# Nanobody variants against Endonuclease VII

The target was Endonuclease VII, or possibly one domain of it.

Target sequence: MEKLCRTCHALKPLEEYHKHKTSKDGRESQCKTCRNKQIMKTRKLRYSKSASFRESKRNETLRKLYGITVDDYEEMFKRQGGVCAICHQPETGNIRMAVDHCHASGKVRGLLCKNCNTALGNLKDSIEILTNAITYLQENN

Starting nanobody (numbered sequentially, like the target): QVQLVESGGGLVQAGGSLRLSCAASGFTIRLTIMAWYRQAPGKEREWVAAIAGSTSYTKYADSVKGRFTISRDNAKNTVYLQMNSLKPEDTAVYYCYVTRGSDYWGQGTQVTVSA

Structure prediction before any mutation:
């Protein structure tokens, strides 16, 4: 037995239609192929709206924390060649480089990988301590 | 005292090649990230390529990938942009760039690609 699909207008066997308990023939009026295309289109639209929402939240977060936008972040990323401003290595995995800023002035200095950002913090953002660390390595190498 | 001086621009036919140079003074390029930008008439300045000093890691704009190569010579304190398979849309003033607390730009060198 065949049924006409309301969407593509092809005659197809009933097996090409999902079951529908309340319809006269127990089958949907749209074939599985057309329904799958519709589902995929709806999923793509929902995914696009979700991405727009995530970008809006990221802009809000960056603005609140650092006074910059996503576009500002991406420009820094490009001008740094996609690498950390200190070690010149890319950040690996699925994380973004940290926005580094001067705590006293609020000035954004650049983008750092997690390791370099943590290292600066562990050394208290101190030029004096960092200079001593350089000297230590030079003298004990 | 930071200075960037570009050279090597000129007129070239489509499909041709040019090599741009950026001589740097007042700092060592080995410890910095250097970039090339370009600006076509009536358009915004756009990023082209960057090279990391200590790792030689490179990154390119999609429009130039596979055609342009950024490189450096630390002994000459100079960054290069080798431009191959040039197209008319590559016509622009090309700028060398570094940030060291402040942004520093070269004077630019004109590249003109004729059909």
């Amino acid at each position: 037995m065949e049924k006409l699909c309301r969407t593509c207008h092809a005659l197809k066997p009933l097996e090409e239609y999902h079951k529908h308990k309340t319809s006269k023939d127990g089958r949907e009026s749209q074939c599985k192929t057309c329904r799958n295309k519709q589902i995929m289109k709806t999923r793509k639209l929902r995914y696009s709206k979700s991405a727009s929402f995530r970008e809006s939240k990221r802009n809000e977060t960056l603005r609140k924390l650092y006074g910059i936008t996503v576009d500002d972040y991406e420009e820094m990323f490009k001008r740094q060649g996609g690498v950390c401003a200190i070690c010149h290595q890319p950040e690996t995995g699925n994380i973004r480089m940290a926005v580094d800023h001067c705590h006293a002035s609020g000035k954004v200095r650049g983008l750092l990988c997690k390791n370099c950002n943590t290292a600066l913090g562990n050394l208290k953002d101190s030029i004096e301590i960092l200079t001593n660390a350089i000297t230590y390595l030079q003298e004990n190498n | 005292q930071v200075q960037l001086v570009e050279s090597g621009g000129g007129l070239v036919q489509a499909g041709g090649s040019l090599r741009l140079s950026c001589a740097a003074s007042g700092f060592t390029i080995r410890l910095t990230i250097m970039a090339w930008y370009r600006q076509a008439p009536g358009k915004e300045r756009e990023w082209v390529a960057a090279i990391a000093g200590s790792t030689s890691y490179t990154k390119y704009a999609d429009s130039v990938k596979g055609r342009f190569t950024i490189s450096r010579d630390n002994a000459k304190n100079t960054v290069y942009l080798q431009m191959n398979s040039l197209k008319p849309e590559d016509t622009a003033v090309y700028y060398c760039y570094v940030t060291r607390g402040s942004d520093y730009w070269g004077q630019g060198t004109q590249v003109t690609v004729s059909a």

Every structure and outcome here reflects a computer's prediction of the interface, with nothing measured in a lab.

## Ile29→Val + Thr99→Phe

The predicted effect of Ile29→Val + Thr99→Phe on affinity was beneficial, and this variant became the current lead. Position 29, in CDR1, made no lasting target contact either way. In CDR3, Thr99 had also been idle, but Phe99 lay against the target's Arg79. An aromatic ring suits arginine's flat, charged end, so this was the likelier source of the gain, though the mutations were not separated.

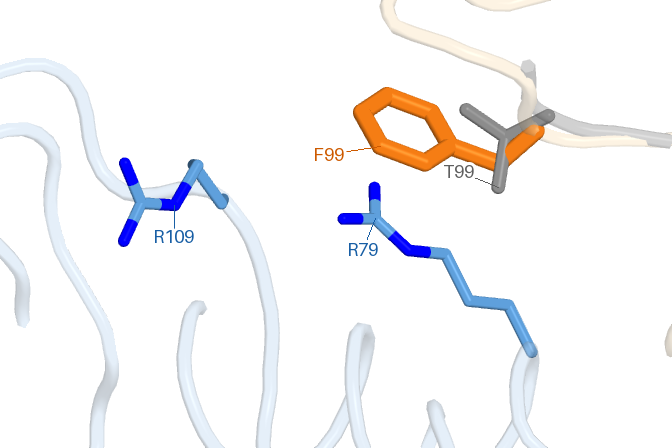
Thr99→Phe beside Arg79 and Arg109, with the old side chain in gray, the new one in orange and target residues in blue. The close-ups each come from a single predicted structure, whose polar contacts are dashed; only those that persist from model to model count as bonds in the text.

## Tyr97→Val + Gly101→Ser

Carrying Tyr97→Val + Gly101→Ser, the binder was predicted to interact far more weakly than the current lead. Both positions are in CDR3. Tyr97 had rested on the target's Arg79, Gly101 had grazed its Lys107, and neither replacement held a contact. Valine was probably too short to reach the arginine, although serine may also have strained the loop.

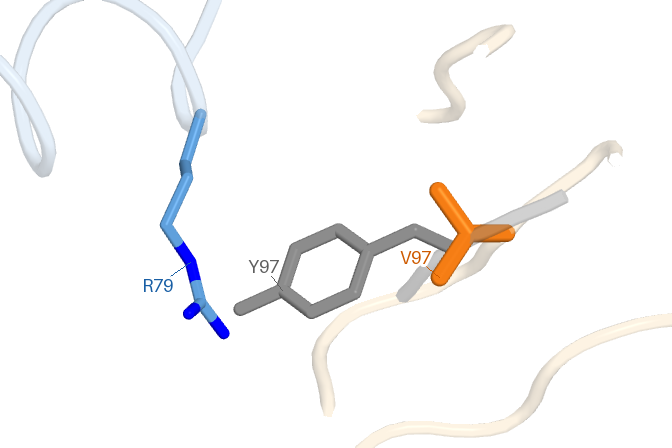
Tyr97→Val with the target's Arg79.

## Ile33→Gln + Ala35→Asp

With Ile33→Gln + Ala35→Asp, the binder was expected to bind much less strongly, and it had no reliable docked position. Ile33, in CDR1, had nestled among the target's Gln80, Val83 and His88, while nearby Ala35 had no stable contact. Either a polar amide in that snug site or a new charge beside it could have been responsible.

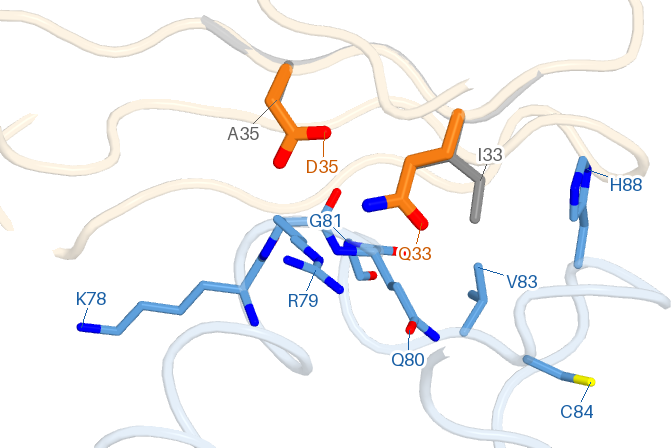
Ile33→Gln + Ala35→Asp, overlaid on the earlier pose, near the target's Gln80, Val83 and His88.

## Ala50→Asp + Tyr97→Ala

The modelled effect of Ala50→Asp + Tyr97→Ala on affinity was severely detrimental, leaving the binding mode uncertain. Ala50, in CDR2, had brushed the target's Lys78 and Gly81, and a carboxylate there may have been crowded and cut off from water. Alanine at 97 also removed a ring that had covered the target's Arg79.

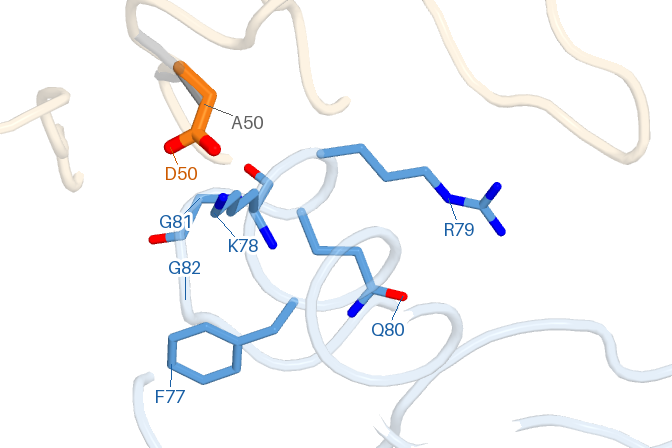
Ala50→Asp, superimposed on the earlier pose, by the target's Phe77 through Gly82.

## Thr55→Ser

Thr55→Ser gave a weaker predicted interaction than the current lead. Thr55, in CDR2, had hydrogen-bonded to the backbone of the target's His88 and leaned on both His88 and Gln89. Ser55 kept none of this, and the binder's Ser54 also lost its packing with His88. Since serine retains the hydroxyl, threonine's methyl group presumably supplied the fit that held it in place.

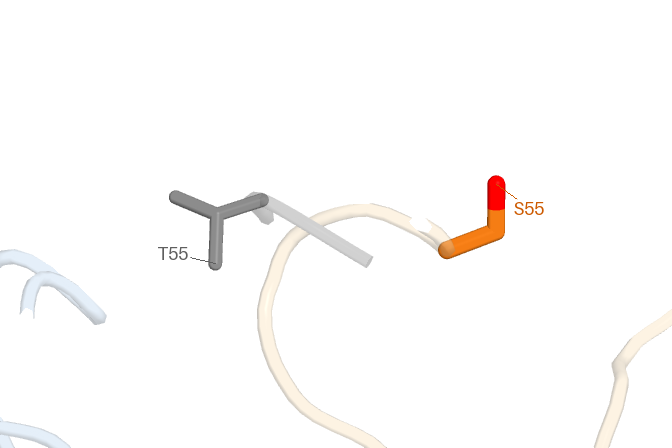
Thr55→Ser, with the old binder laid onto the new pose and no target residue near enough to draw.

## Ala50→Val + Ser54→Asp

Once given Ala50→Val + Ser54→Asp, the binder was predicted to bind far less strongly and could not be placed with confidence. In CDR2, Ser54 had sat against the target's His88, hydrogen-bonding through both backbone and side chain. Aspartate lacks that hydroxyl, and valine may have been too bulky where Ala50 had skimmed the target's Lys78 and Gly81.

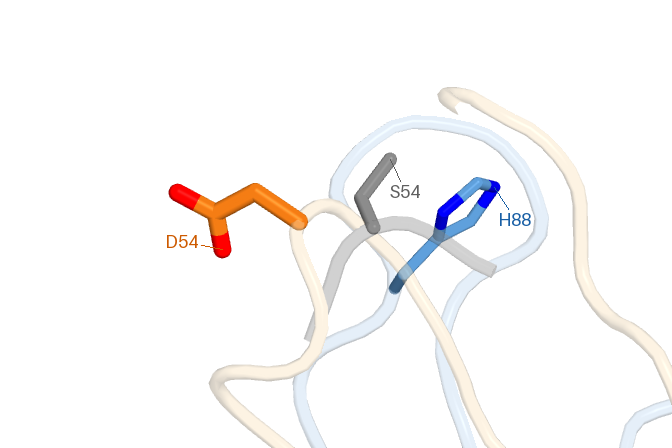
Ser54→Asp next to the target's His88.

## Tyr97→Gln

No real effect on affinity was expected from Tyr97→Gln, and the current lead stayed. Gln97 lay against the target's Arg79 as tyrosine had, although the binder's Ile33 lost touch with the target's Val83. This suggested that position 97 needed reach more than a ring, since glutamine is longer than the valine and alanine tried earlier.

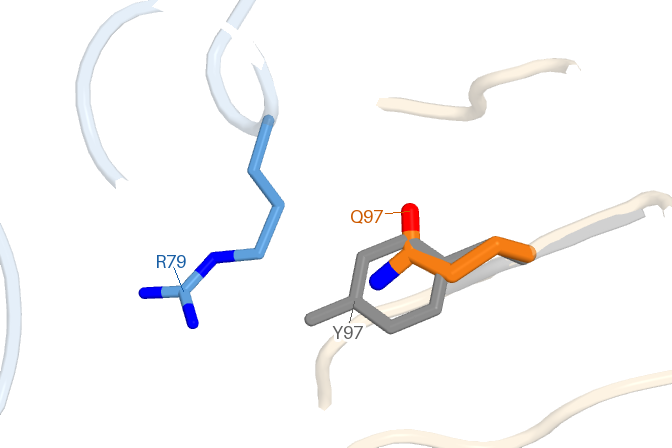
Tyr97→Gln alongside the target's Arg79.

## Phe99→Leu + Asp103→Gln

Carrying Phe99→Leu + Asp103→Gln, the binder formed a weaker modelled interaction than the current lead. Leu99 lost phenylalanine's contact with the target's Arg79, while position 103, also in CDR3, only grazed that arginine before and after. The missing ring was a plausible cause, but so was removing a negative charge near a positive one.

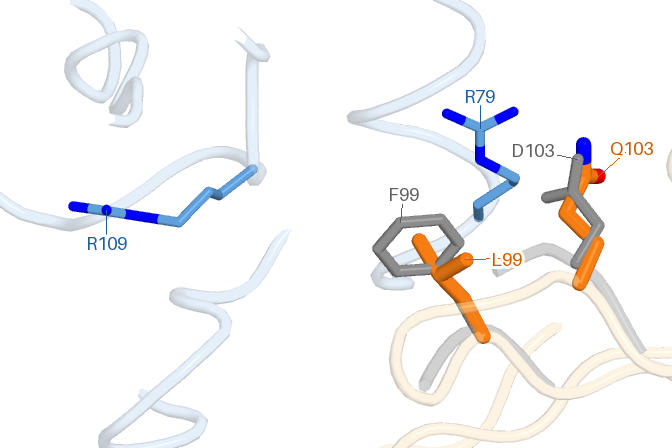
Phe99→Leu + Asp103→Gln with the target's Arg79 and Arg109.

## Tyr57→Arg + Phe99→Tyr

With Tyr57→Arg + Phe99→Tyr, the binder was expected to bind much less strongly, and no trustworthy complex emerged. Tyr57, in CDR2, had covered the target's Val83 and Pro90, a nonpolar patch that offers arginine no countercharge. Adding a hydroxyl to the ring facing the target's Arg79 looked milder, but its effect was not isolated.

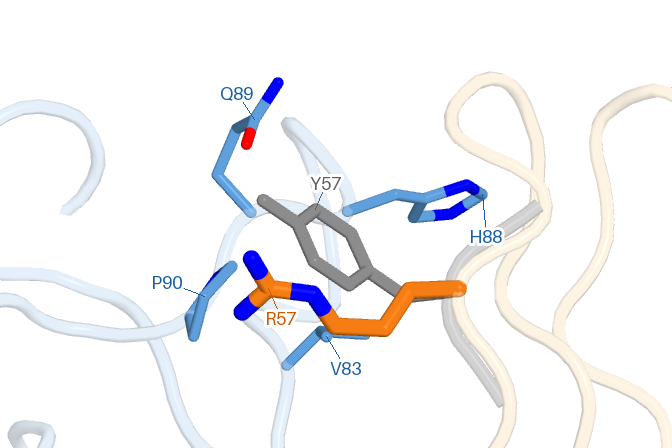
Tyr57→Arg, placed on the earlier pose, near the target's Val83, His88, Gln89 and Pro90.

## Ser54→Thr

The computed effect of Ser54→Thr on affinity was beneficial, making this variant the current lead. Thr54 kept both hydrogen bonds to the target's His88 but lost serine's packing against it, so the contacts did not explain the gain. Possibly the branched side chain steadied CDR2 while preserving the hydroxyl.

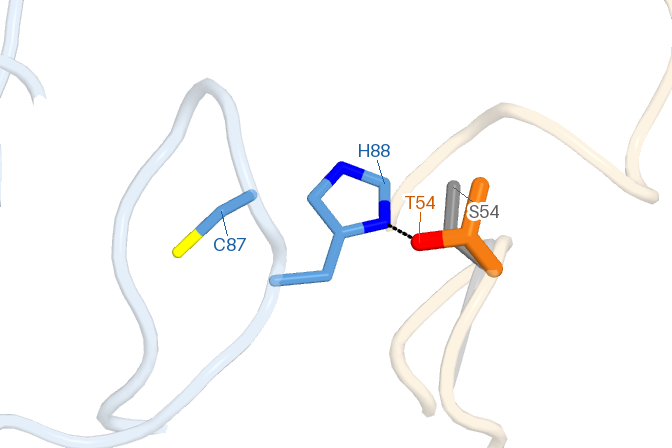
Ser54→Thr beside the target's Cys87 and His88.

## Phe99→Met

Phe99→Met left the predicted interaction far weaker than that of the current lead, with no dependable binding geometry. Methionine is large and hydrophobic but flexible, and it lacks the flat face that Phe99 had presented to the target's Arg79. That lost contact hardly explained the size of the drop, however, because the starting design had docked with a noncontacting threonine here.

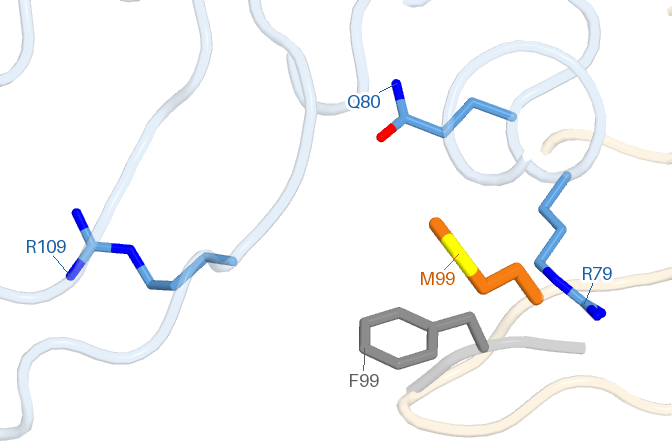
Phe99→Met among the target's Arg79, Gln80 and Arg109.

## Thr55→His + Asp103→Glu

Edited by Thr55→His + Asp103→Glu, the binder was predicted to bind far less strongly. His55 touched and hydrogen-bonded to the target's Gln89 but gave up threonine's hold on His88. Glu103 turned a glancing contact with the target's Arg79 into a salt bridge, yet also came close to the like-charged Glu75. The new bonds apparently could not offset the lost His88 contacts, the repulsion, or both.

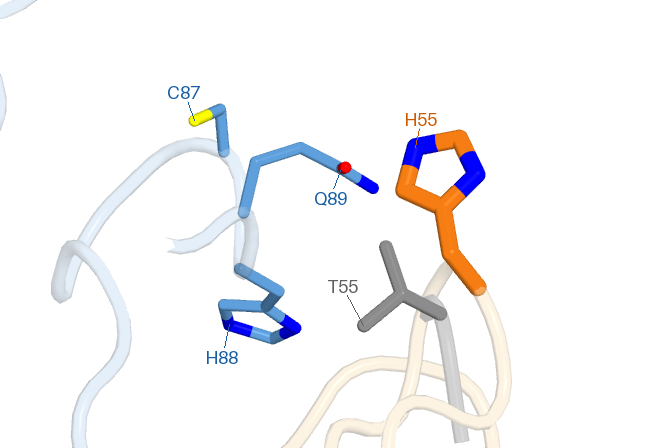
Thr55→His with the target's Cys87, His88 and Gln89.

## Gly53→Gln

The expected effect of Gly53→Gln on affinity was strongly detrimental, and the docking became unreliable. Gly53, in CDR2, had hydrogen-bonded to the target's His88 through its backbone. Glycine permits close approach and unusual backbone angles, so glutamine probably crowded the site or distorted the turn.

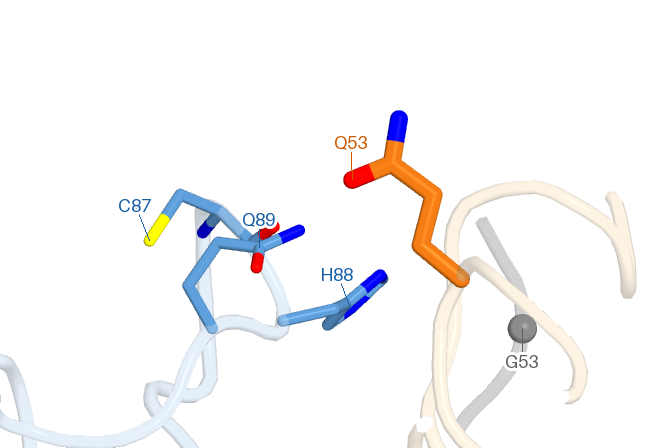
Gly53→Gln near the target's Cys87, His88 and Gln89.

## Thr32→His + Ser56→Gly

Carrying Thr32→His + Ser56→Gly, the binder had a stronger predicted interaction than the current lead and replaced it. Position 32, in CDR1, only brushed the target's His88 either way, and position 56, in CDR2, had no persistent contact. Elsewhere, the binder's Thr54 gained packing against His88 while Gly53 lost its hydrogen bond to it. A small resettling of CDR2 may have helped, but neither mutation could be credited alone.

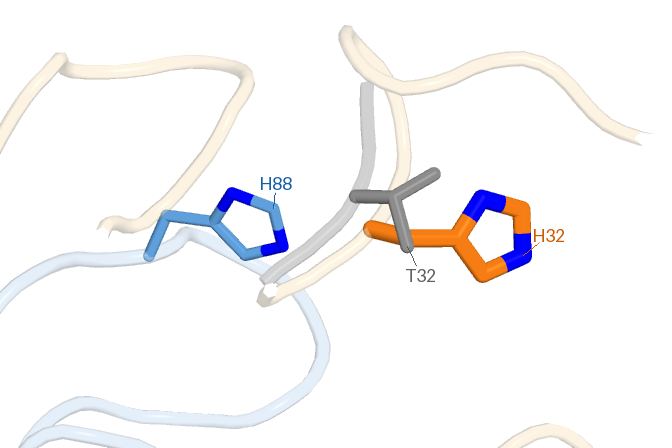
Thr32→His next to the target's His88.

## Ile33→Leu + Tyr57→Arg

With Ile33→Leu + Tyr57→Arg, the binder was expected to bind much less strongly, and its placement was uncertain. Leucine branches differently from isoleucine and may have fitted poorly among the target's Gln80, Val83 and His88. However, Arg57 again replaced the ring over the target's Val83 and Pro90, so this variant said little about leucine itself.

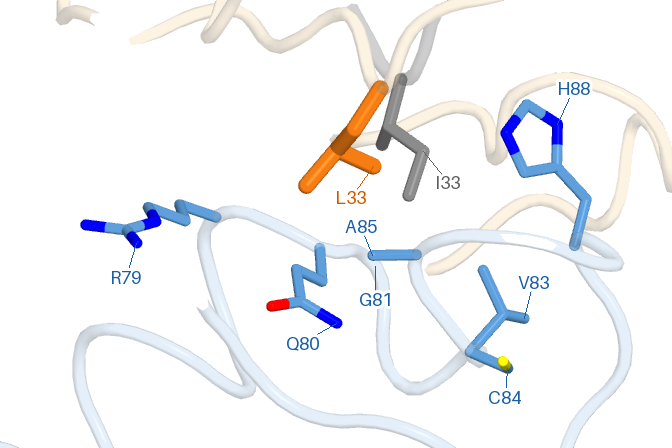
Ile33→Leu, overlaid on the earlier pose, near the target's Gln80, Val83 and His88.

## Tyr57→Thr

The predicted effect of Tyr57→Thr on affinity was detrimental. Thr57 still met the target's Val83 but no longer reached Pro90, and the binder's Thr55 lost its packing with the target's Gln89. Aromatic rings stack well on proline, and threonine seemed too small to span the whole patch.

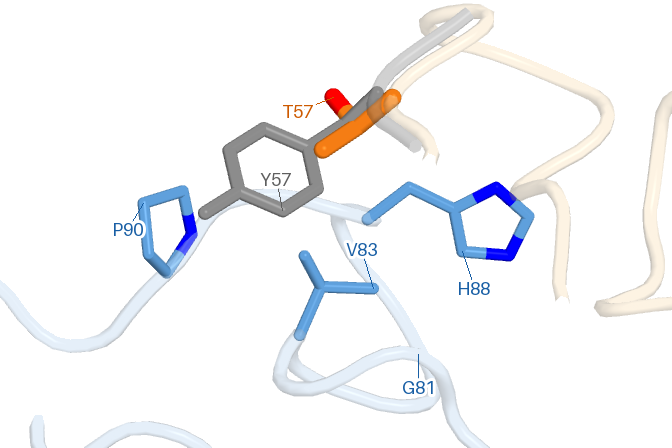
Tyr57→Thr with the target's Gly81, Val83, His88 and Pro90.

## Leu31→Asn + Tyr57→Arg

Leu31→Asn + Tyr57→Arg gave a far weaker modelled interaction than the current lead, without a credible bound arrangement. Leu31, in CDR1, had only skimmed the target's His88, whereas Tyr57 had covered Val83 and Pro90. Every variant with Arg57 fared this way, which pointed to the arginine, although it was never tried alone.

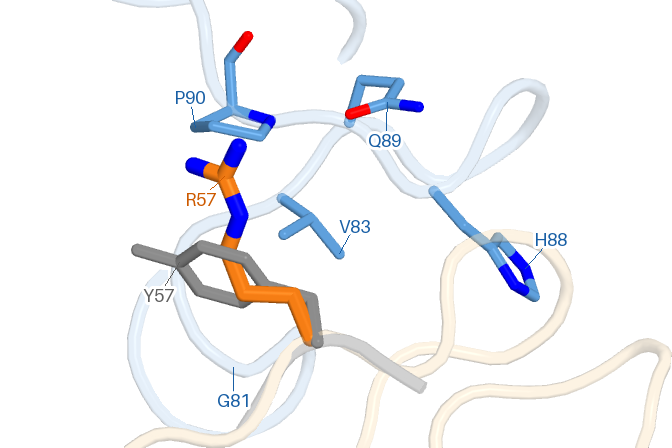
Tyr57→Arg, superimposed on the earlier pose, near the target's Val83, His88 and Pro90.

## Ile33→Asn + Phe99→Asp

Given Ile33→Asn + Phe99→Asp, the binder was predicted to bind far less strongly, and its orientation was unresolved. Asn33 put a polar group where isoleucine had fitted against the target's Gln80, Val83 and His88. Asp99 might in principle have paired with the target's Arg79, but any such attraction did not make up for replacing two hydrophobic side chains.

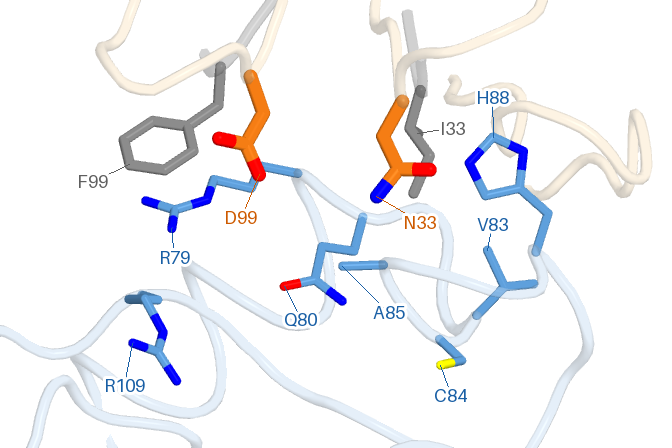
Ile33→Asn + Phe99→Asp, placed on the earlier pose, near the target's Arg79, Gln80, Val83 and His88.

## The final design

The best design carried Ile29→Val + Thr32→His + Ser54→Thr + Ser56→Gly + Thr99→Phe. It had a confidently modelled interface and was predicted to bind far better than the starting nanobody.

Final sequence: QVQLVESGGGLVQAGGSLRLSCAASGFTVRLHIMAWYRQAPGKEREWVAAIAGTTGYTKYADSVKGRFTISRDNAKNTVYLQMNSLKPEDTAVYYCYVFRGSDYWGQGTQVTVSA

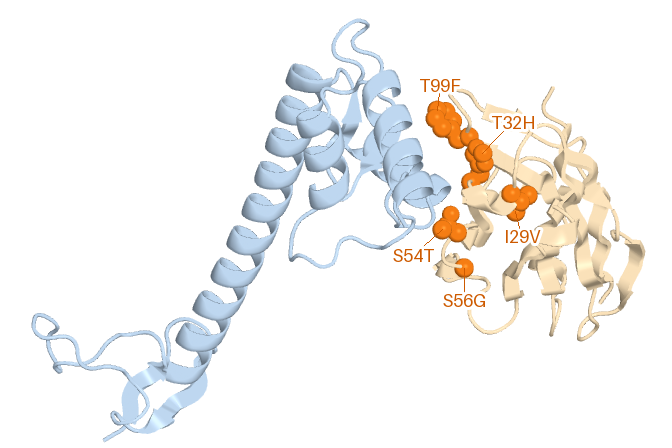
The whole final complex, with the target in pale blue, the binder in pale orange and side chains that differ from the start as orange spheres.

## What this target wants

The predictions favored a close fit around the target's loop residue His88. The binder's Ala52 rested against it, while Thr54 and Thr55 added packing and hydrogen bonds. Glycine was preferred to glutamine at 53, and threonine to serine at both 54 and 55. Ile33 bridged His88, Gln80 and Val83, and every variant replacing it fared badly, though each carried another mutation.

The target's Val83 and Pro90 favored a broad aromatic side chain, Tyr57. On the target's helix, Arg79 favored phenylalanine at binder position 99 and a long side chain, tyrosine or glutamine, at 97. The framework's Trp47 held the target's Lys78, and CDR2's Lys59 lay against Phe77 and Gly81, but neither binder residue was varied.

The predictions argued against methionine at 99 and shortening 55 or 57. Less directly, from paired mutations, they also disfavored arginine at 57, polar residues at 33, larger residues at 50 and short ones at 97. No variant that introduced a charged residue improved the predicted binding, even when a salt bridge formed.